The target is a DUF4258 domain-containing protein from Actinomycetes.

Target sequence: MADDAYNFTDQTYEYLAKAGMAPLAVTDVLHGSPTVRRHIGSSLQIAGQDRTGVWLVVALVEGANDDEYTVTGARYLDDSELEIITRLIGKEER

Starting nanobody, numbered sequentially along the chain rather than by an antibody scheme: EVQLVESGGGLVQAGGSLRLSCVASGIDVSGSLLAWYRQPPGNERDWVATIYKSTINYADSVKGRFTVSRDNAKNTLYLQMNSLEPEDTATYYCWDFFSNIWGQGTLVTVSS

Predicted structure:
């Protein structure tokens, strides 16, 4: 969302490095569209694409304020996840 | 921890109906991207339907016959299957996108 603040901590950068994930790819997802989102309590998960079109899921937790989130991790989608997200947004072939 | 439990499968004659249930825990069905899949005996798993918020998509083979719905108070996803055909015989699974968790499946057998 345009009003959200996304915090990257030292631990965030460590997790991303272990996952082989560039922080820029995560930033692309957080500020891009289309996205698919799910809240569970204070946890938020966002599926979106980096600037090269590669899909990933970003994991976040709520901070002290409602509009503040800390990035806790990210992962790439597997084949099943890619199939579903493609069908959902209607981009199989147009 | 996310758990999905399917039920409602059984034996039914062609032309009949069944309603499958998928009871979720660890997630809320209302805010989740969920899907129904089916695996016919000896075949690969096939996509059936997807639901996310107000958007529901169906495989062409089931459009007009199957309906997805949910009951948020019971945290349950449903698959209403009408005008069943022998080709609908399969184990039906529900699946949660963000956790990548599958249920154990429920067997539907449609006899002619």
């Amino acid at each position: 969302m345009a009003d959200d603040a996304y915090n990257f901590t030292d631990q965030t950068y460590e997790y991303l490095a272990k996952a082989g994930m560039a922080p820029l790819a995560v930033t692309d997802v957080l500020h891009g569209s289309p996205t698919v989102r799910r809240h569970i309590g204070s946890s938020l998960q966002i599926a979106g694409q980096d600037r090269t079109g590669v899909w990933l899921v970003v994991a976040l937790v709520e901070g002290a304020n409602d509009d503040e989130y800390t990035v806790t991790g990210a992962r790439y989608l597997d084949d099943s996840e890619l199939e579903i997200i493609t069908r959902l947004i209607g981009k199989e072939e147009r | 921890e996310v758990q999905l439990v399917e039920s409602g499968g059984g034996l039914v004659q062609a032309g009949g109906s069944l309603r499958l249930s998928c009871v979720a825990s660890g997630i809320d069905v209302s805010g989740s991207l969920l899907a129904w899949y089916r695996q016919p005996p000896g075949n690969e798993r096939d996509w059936v339907a997807t639901i996310y918020k107000s958007t529901i998509n169906y495989a062409d083979s089931v459009k007009g016959r199957f309906t997805v719905s949910r009951d948020n108070a019971k945290n349950t996803l449903y698959l209403q299957m009408n005008s069943l055909e022998p080709e609908d015989t399969a184990t039906y699974y529900c699946w949660d996108f963000f956790s990548n968790i599958w249920g154990q499946g429920t067997l539907v057998t449609v006899s002619s």

All structures and binding changes here are computed predictions, not laboratory measurements.

Round 1 tries Y52T+F98E. With these in place, the binder is predicted to fall far short of the starting design. Binder Y52 originally rests on target V36 and L88 and hydrogen-bonds to the R37 backbone, while F98, in CDR3, lies across target strand residues including V36, A47 and V57. The variant cannot be placed reliably. Burying a carboxylate on this partly nonpolar surface is probably costly, though Y52T may contribute.

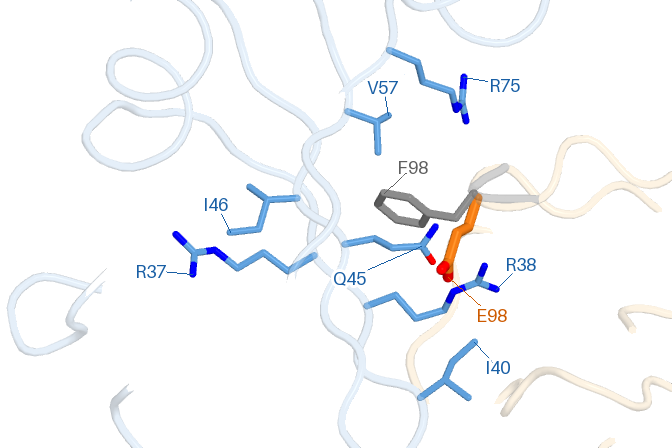
F98E overlaid on the earlier pose near target R38, Q45 and V57, with the old side chain gray, the new one orange and target residues blue. These views use one predicted model apiece and draw its polar contacts as dashes; the discussion ignores those that don't recur across predictions.

In round 2, once D28T+N100R is introduced, the predicted interaction strengthens. Binder D28 has no stable contact, whereas T28 grazes target I40. Binder R100 trades the asparagine's hydrogen bond to target D78 for packing against R75 and E81, and binder Y37 loses its contacts with target E83 and I84. Arginine's reach toward acidic E81 may offset its closeness to positive R75, but either mutation could explain the gain. Both are carried forward.

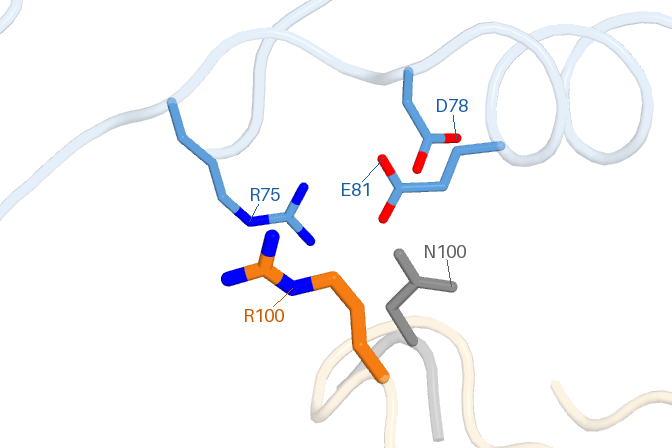
N100R beside target R75, D78 and E81.

Round 3 brings G31D+T55W. Under this variant, binding is expected to be disfavoured relative to the best design so far. Binder position 31 still only brushes target R37 and R38, and W55 leans on target L88 as threonine does. The added charge and bulk find no new partner, although binder L33 gains contact with target V36. These contacts do not explain the decline.

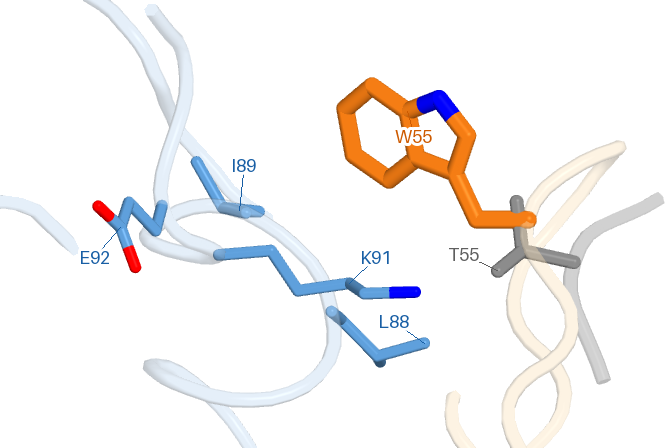
T55W near target L88, K91 and E92.

In round 4, G26F+Y52K is predicted to be beneficial for binding. Binder position 26 loses its faint contact with target I40. Binder K52 preserves the tyrosine's packing on target V36 and L88 and its hydrogen bond to the R37 backbone, plausibly because lysine also has a nonpolar stem and a polar tip. New hydrogen bonds form elsewhere, from the binder's I56 and F97 backbones to target K91 and R75, respectively, and from binder R100 to the target's Y76 backbone. The pair may help the whole interface settle, and both mutations stay.

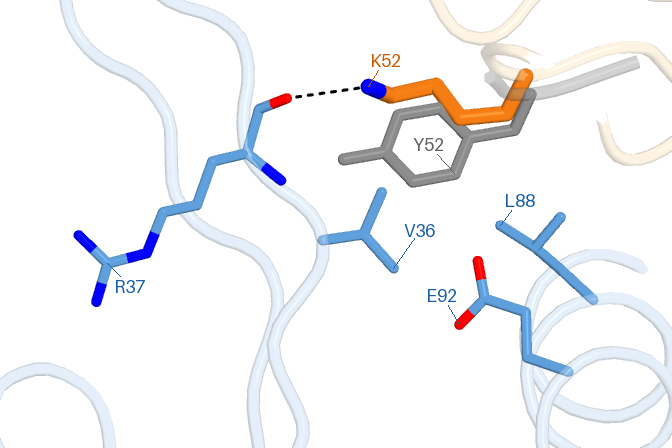
Y52K among target V36, R37, L88 and E92.

With D96E+R100Y in place for round 5, the modelled binder greatly underperforms the best design so far. In that design, binder D96 forms a salt bridge with target R38, and binder R100 forms one with target E81. The variant has no dependable docking arrangement. Glutamate keeps the charge but moves it outward, and tyrosine removes a charge, so both pairings may suffer.

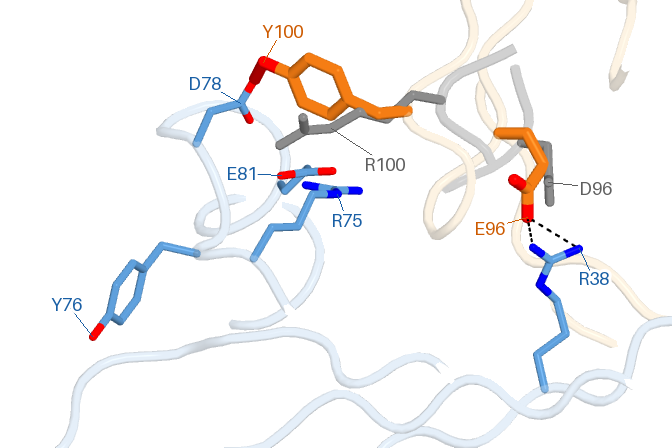
D96E+R100Y with target R38, R75, Y76 and E81.

Once T50I+F97L is introduced in round 6, the computed interaction weakens sharply. Beforehand, binder T50 only skims target I84, while binder F97 nestles against target L77, E81 and I85. The new complex is too uncertain to interpret. Leucine is hydrophobic but may not fill the space of a flat phenyl ring, though T50I could also be responsible.

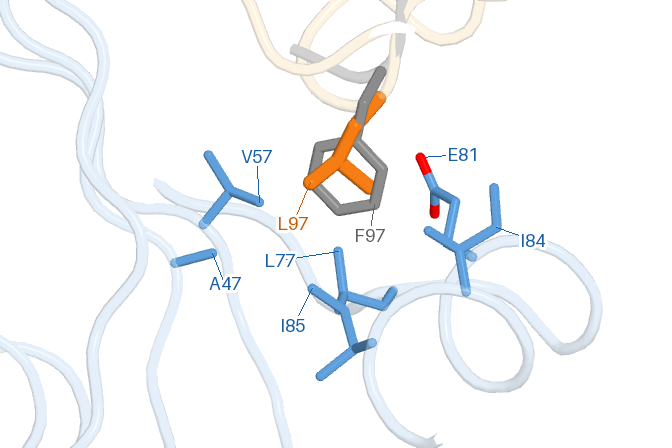
F97L surrounded by target A47, V57, L77, E81 and I85.

Under I56L+F97E, in round 7, binding is expected to be strongly disfavoured. Binder I56 bonds to target K91 through its backbone, which leucine could in principle also do. Binder F97, however, occupies a largely nonpolar site bordered by target E81, where glutamate would face both burial and a like charge. That makes F97E the likelier cause, although no reliable pose supports the inference.

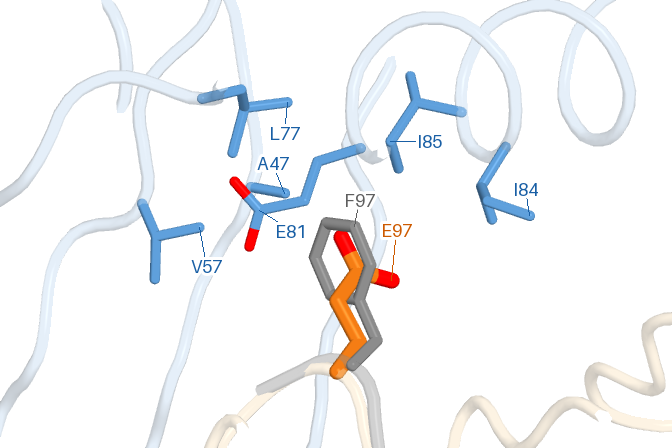
F97E superimposed on the earlier pose, near target L77, E81 and I85.

In round 8, I27M+S99E is predicted to be very harmful to binding. Binder M27 loses the isoleucine's packing on target I40, while binder E99 turns a glancing contact with target R38 into a salt bridge. Meanwhile, hydrogen bonds from binder S32, F98 and R100 to target R38, R75 and Y76, respectively, disappear. Target R38 already has partners in binder S32 and D96, so another acid may disturb that network. A new salt bridge has to be weighed against what is lost around it.

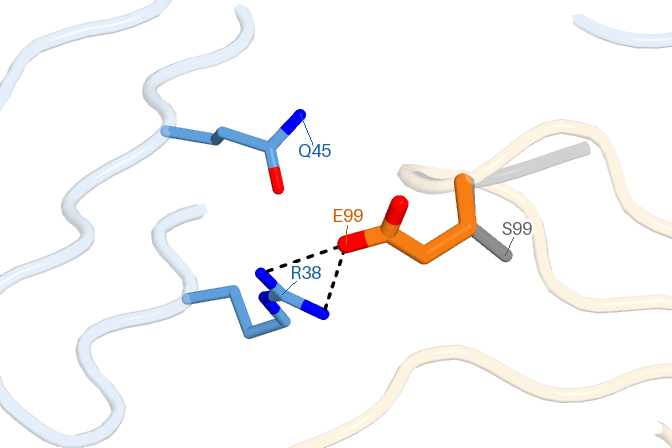
S99E next to target R38 and Q45.

Round 9 tests F97W+F98M. With both in place, predicted binding falls far below that of the best design so far. The binder's two phenylalanines cover the target's strands and neighbouring helix, and both backbones hydrogen-bond to target R75. No trustworthy pose emerges for the variant. Enlarging one ring and replacing the other with a flexible chain keeps the pair hydrophobic, which suggests that shape matters too.

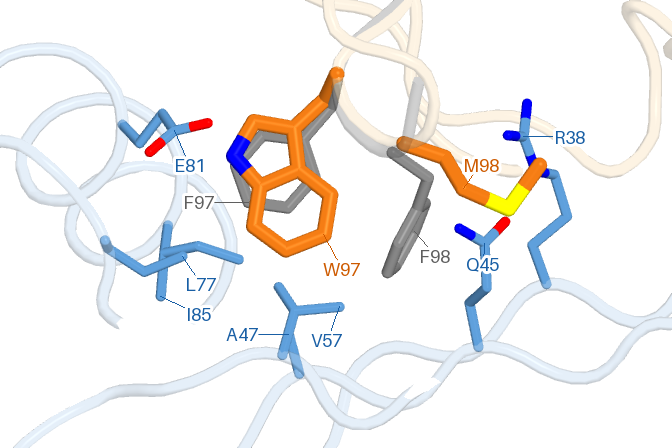
F97W+F98M laid onto the earlier pose, with target R38, A47, V57, L77 and I85.

Once S32H+F98M is introduced in round 10, the modelled interaction weakens severely. The mutations remove the binder serine that hydrogen-bonds to target R38 and the ring that lies against that same arginine, and the binder's placement becomes uncertain. Histidine may crowd the site, and methionine may cover it poorly. F98M again comes with a partner, so its own cost is unknown.

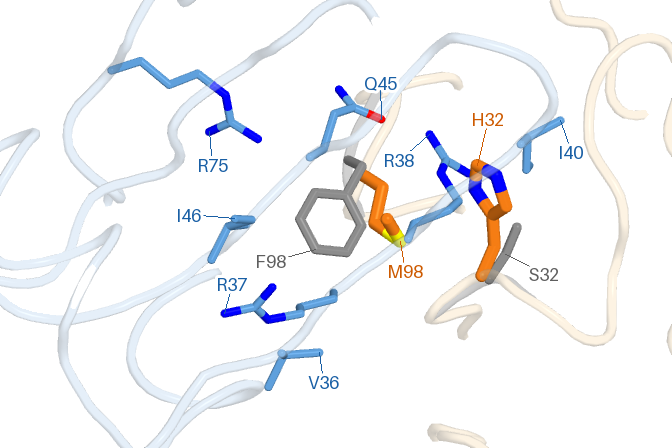
S32H+F98M overlaid on the earlier pose, beside target V36, R38, I40 and Q45.

Round 11 pairs S32I+L33F. Under this variant, the interaction is predicted to be heavily disfavoured. Isoleucine has no hydroxyl to continue binder S32's hydrogen bond with target R38, and phenylalanine may be too large where binder L33 meets target I84 and L88. Without a credible model of the new complex, both explanations remain tentative.

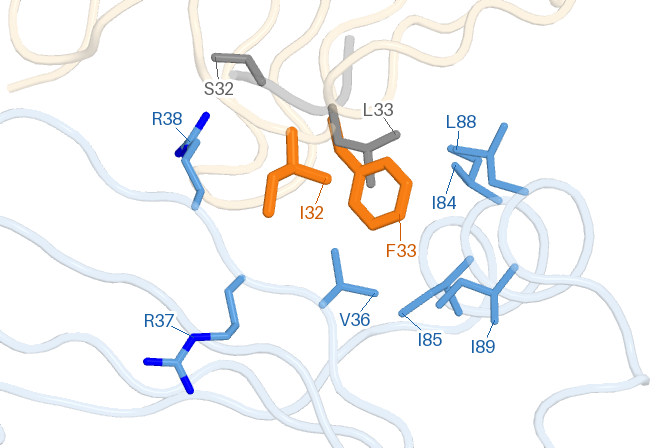
S32I+L33F near target V36, R38, I84 and L88.

For predicted binding, S32W+D96W in round 12 is highly damaging. Binder S32 and D96 hold target R38 through a hydrogen bond and a salt bridge, and the variant finds no convincing orientation. Two bulky, uncharged indoles are probably poor substitutes for small, oxygen-bearing partners of an arginine.

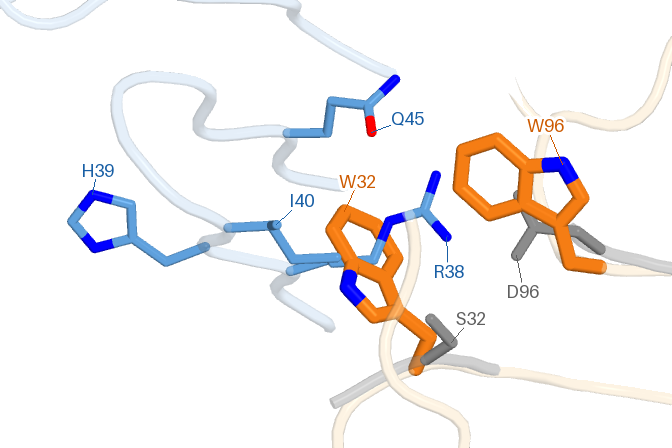
S32W+D96W placed on the earlier pose, with target R38, H39, I40 and Q45.

With T28M+T50L in place for round 13, the binder is expected to underperform the best design so far. Binder position 28 loses its light touch on target I40, while L50 goes beyond threonine's marginal contact to press on target I84, R87 and L88. Binder Y37, W95 and F97 also gain contacts, but binder N57 leaves target R87, and the hydrogen bonds from binder F97 and R100 to target R75 and Y76 break. Extra bulk against the helix may shift the binder at the expense of CDR3.

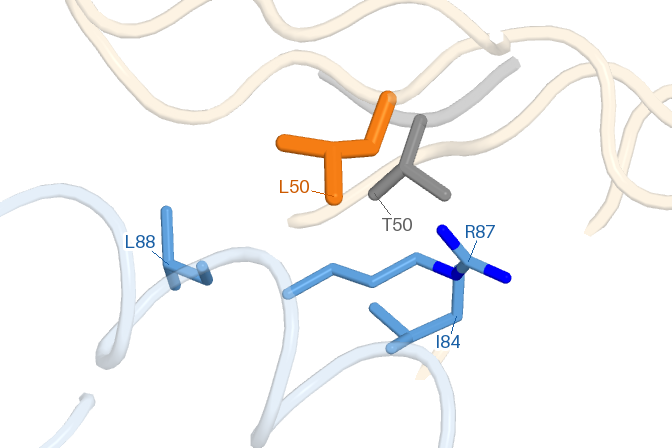
T50L facing target I84, R87 and L88.

Once N57D+F98N is introduced in round 14, the predicted interaction weakens greatly. In the best design so far, binder N57 rests on target R87, and binder F98 spans the target's strands. The variant's contacts cannot be read with confidence. Aspartate should suit a neighbouring arginine, so suspicion falls on exchanging the broad phenyl ring for a small, polar amide.

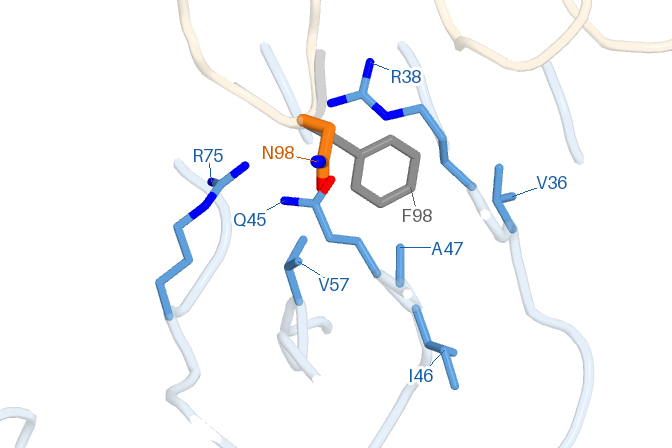
F98N superimposed on the earlier pose, among target V36, R38, Q45, A47 and V57.

Under K52R+T55S, in round 15, binding is expected to be disfavoured. Binder R52 reproduces lysine's contacts with target V36, R37 and L88 and adds none. Binder S55, lacking threonine's methyl group, now hardly reaches target L88 and K91, and binder N57 loses its packing on target R87. A looser fit along the helix is a plausible cause.

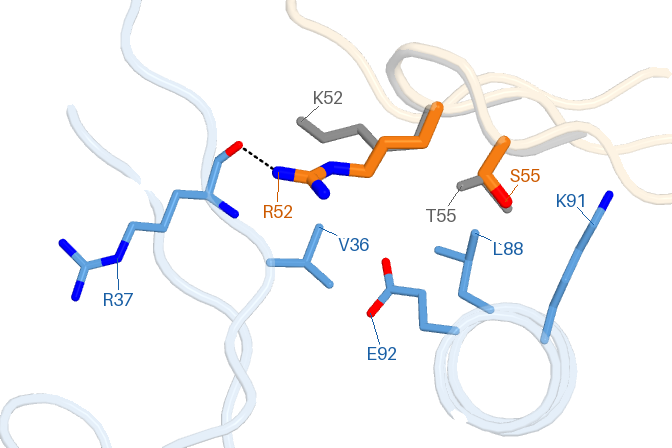
K52R+T55S with target V36, R37, L88 and K91.

In round 16, G31L+N57D is predicted to benefit binding. Binder G31 only brushes target R37 and R38, whereas L31 makes nonpolar contact with target I40. Binder D57 keeps the packing on target R87, adds a salt bridge to it and reaches K91. Binder T28 now also rests on target I40, and the binder's Y58 backbone bonds to target R87, while binder I27, L33 and I56 give up contacts. Both substitutions suit their surroundings, so neither takes sole credit, and both are kept. The result also points to F98N as the problem in round 14.

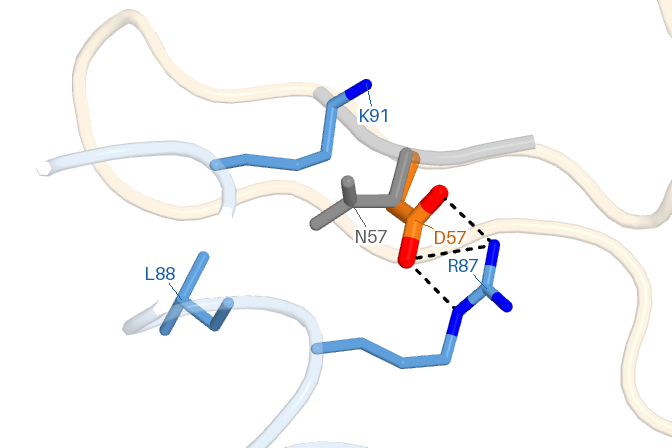
N57D alongside target R87, L88 and K91.

With T28H+Y58F in place for round 17, the binder is predicted to trail the best design so far. Binder H28 still sits on target I40, and F58 retains the backbone hydrogen bond to target R87. Binder I27 replaces L31 against target I40, and binder D57 gains a salt bridge with target K91. Histidine may displace the leucine, but these mixed changes give no clear explanation.

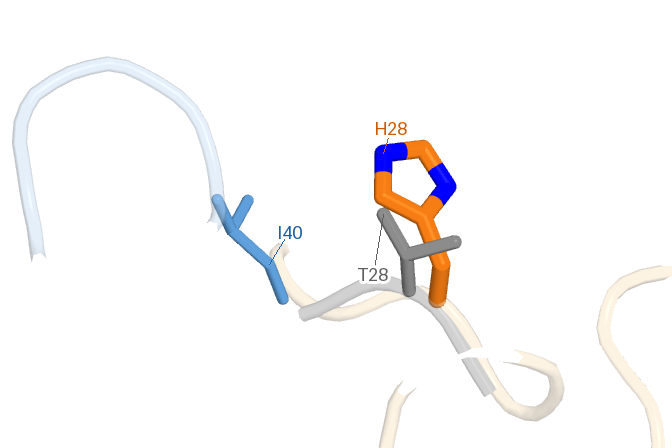
T28H beside target I40.

Once S32K+F97W is introduced in round 18, the computed interaction weakens drastically. Binder S32 hydrogen-bonds to target R38, and binder F97 by now fits among target A47, V57, L77, E81 and I85. The variant has no well-defined binding position. Lysine may repel the arginine, and tryptophan may overfill the phenylalanine's site.

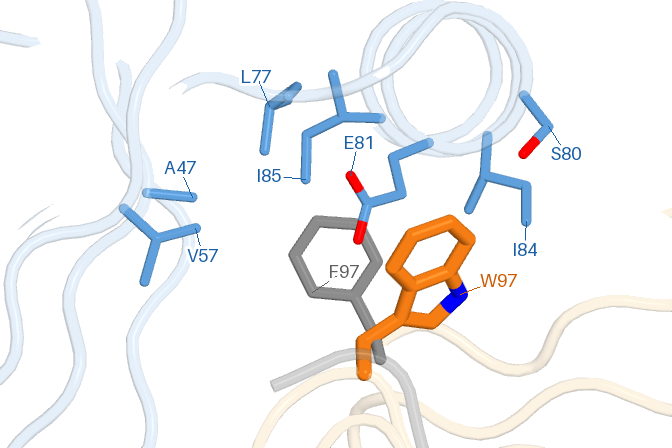
F97W laid onto the earlier pose, amid target A47, V57, L77, E81 and I85.

The best design overall comes from round 16 and carries G26F+D28T+G31L+Y52K+N57D+N100R. It is predicted to bind far better than the starting nanobody, and its interface is modelled with confidence.

Final sequence: EVQLVESGGGLVQAGGSLRLSCVASFITVSLSLLAWYRQPPGNERDWVATIKKSTIDYADSVKGRFTVSRDNAKNTLYLQMNSLEPEDTATYYCWDFFSRIWGQGTLVTVSS

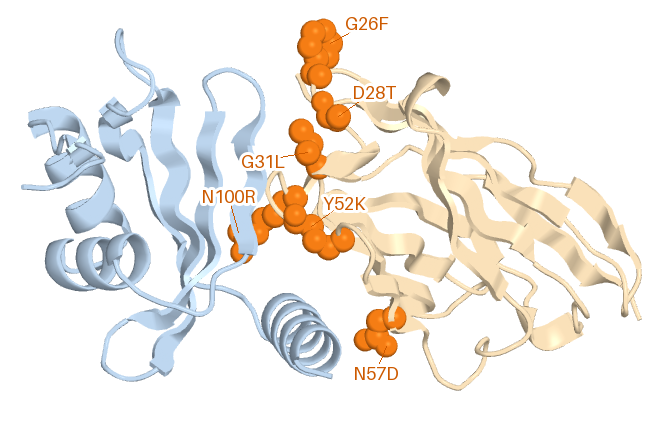
The whole final complex, with the target pale blue, the binder pale orange and side chains that differ from the start as orange spheres.

Against this target, the predictions favour a core of two binder phenylalanines. F97 fits between the target's strands and helix, F98 lies across the strands, and both backbones bond to target R75. Beside them, target R38 is best served by the binder's small, polar S32 and short, acidic D96. Every variant that alters one of these four positions is predicted to bind far worse, although each carries a second mutation.

Around that core, the predictions favour complementary charges, with binder D57 facing target R87 and binder R100 facing target E81. They also favour moderate nonpolar surfaces: binder T28 and L31 on target I40, and binder L33, T55 and the stem of K52 on target L88. Binder W47 and W95 cover target I84, but no alternatives to them are tested.

The predictions argue against putting charged, polar or differently shaped side chains in place of the phenylalanines, crowding target R38, or accepting a new contact at the cost of the hydrogen bonds between CDR3 and target R75 and Y76.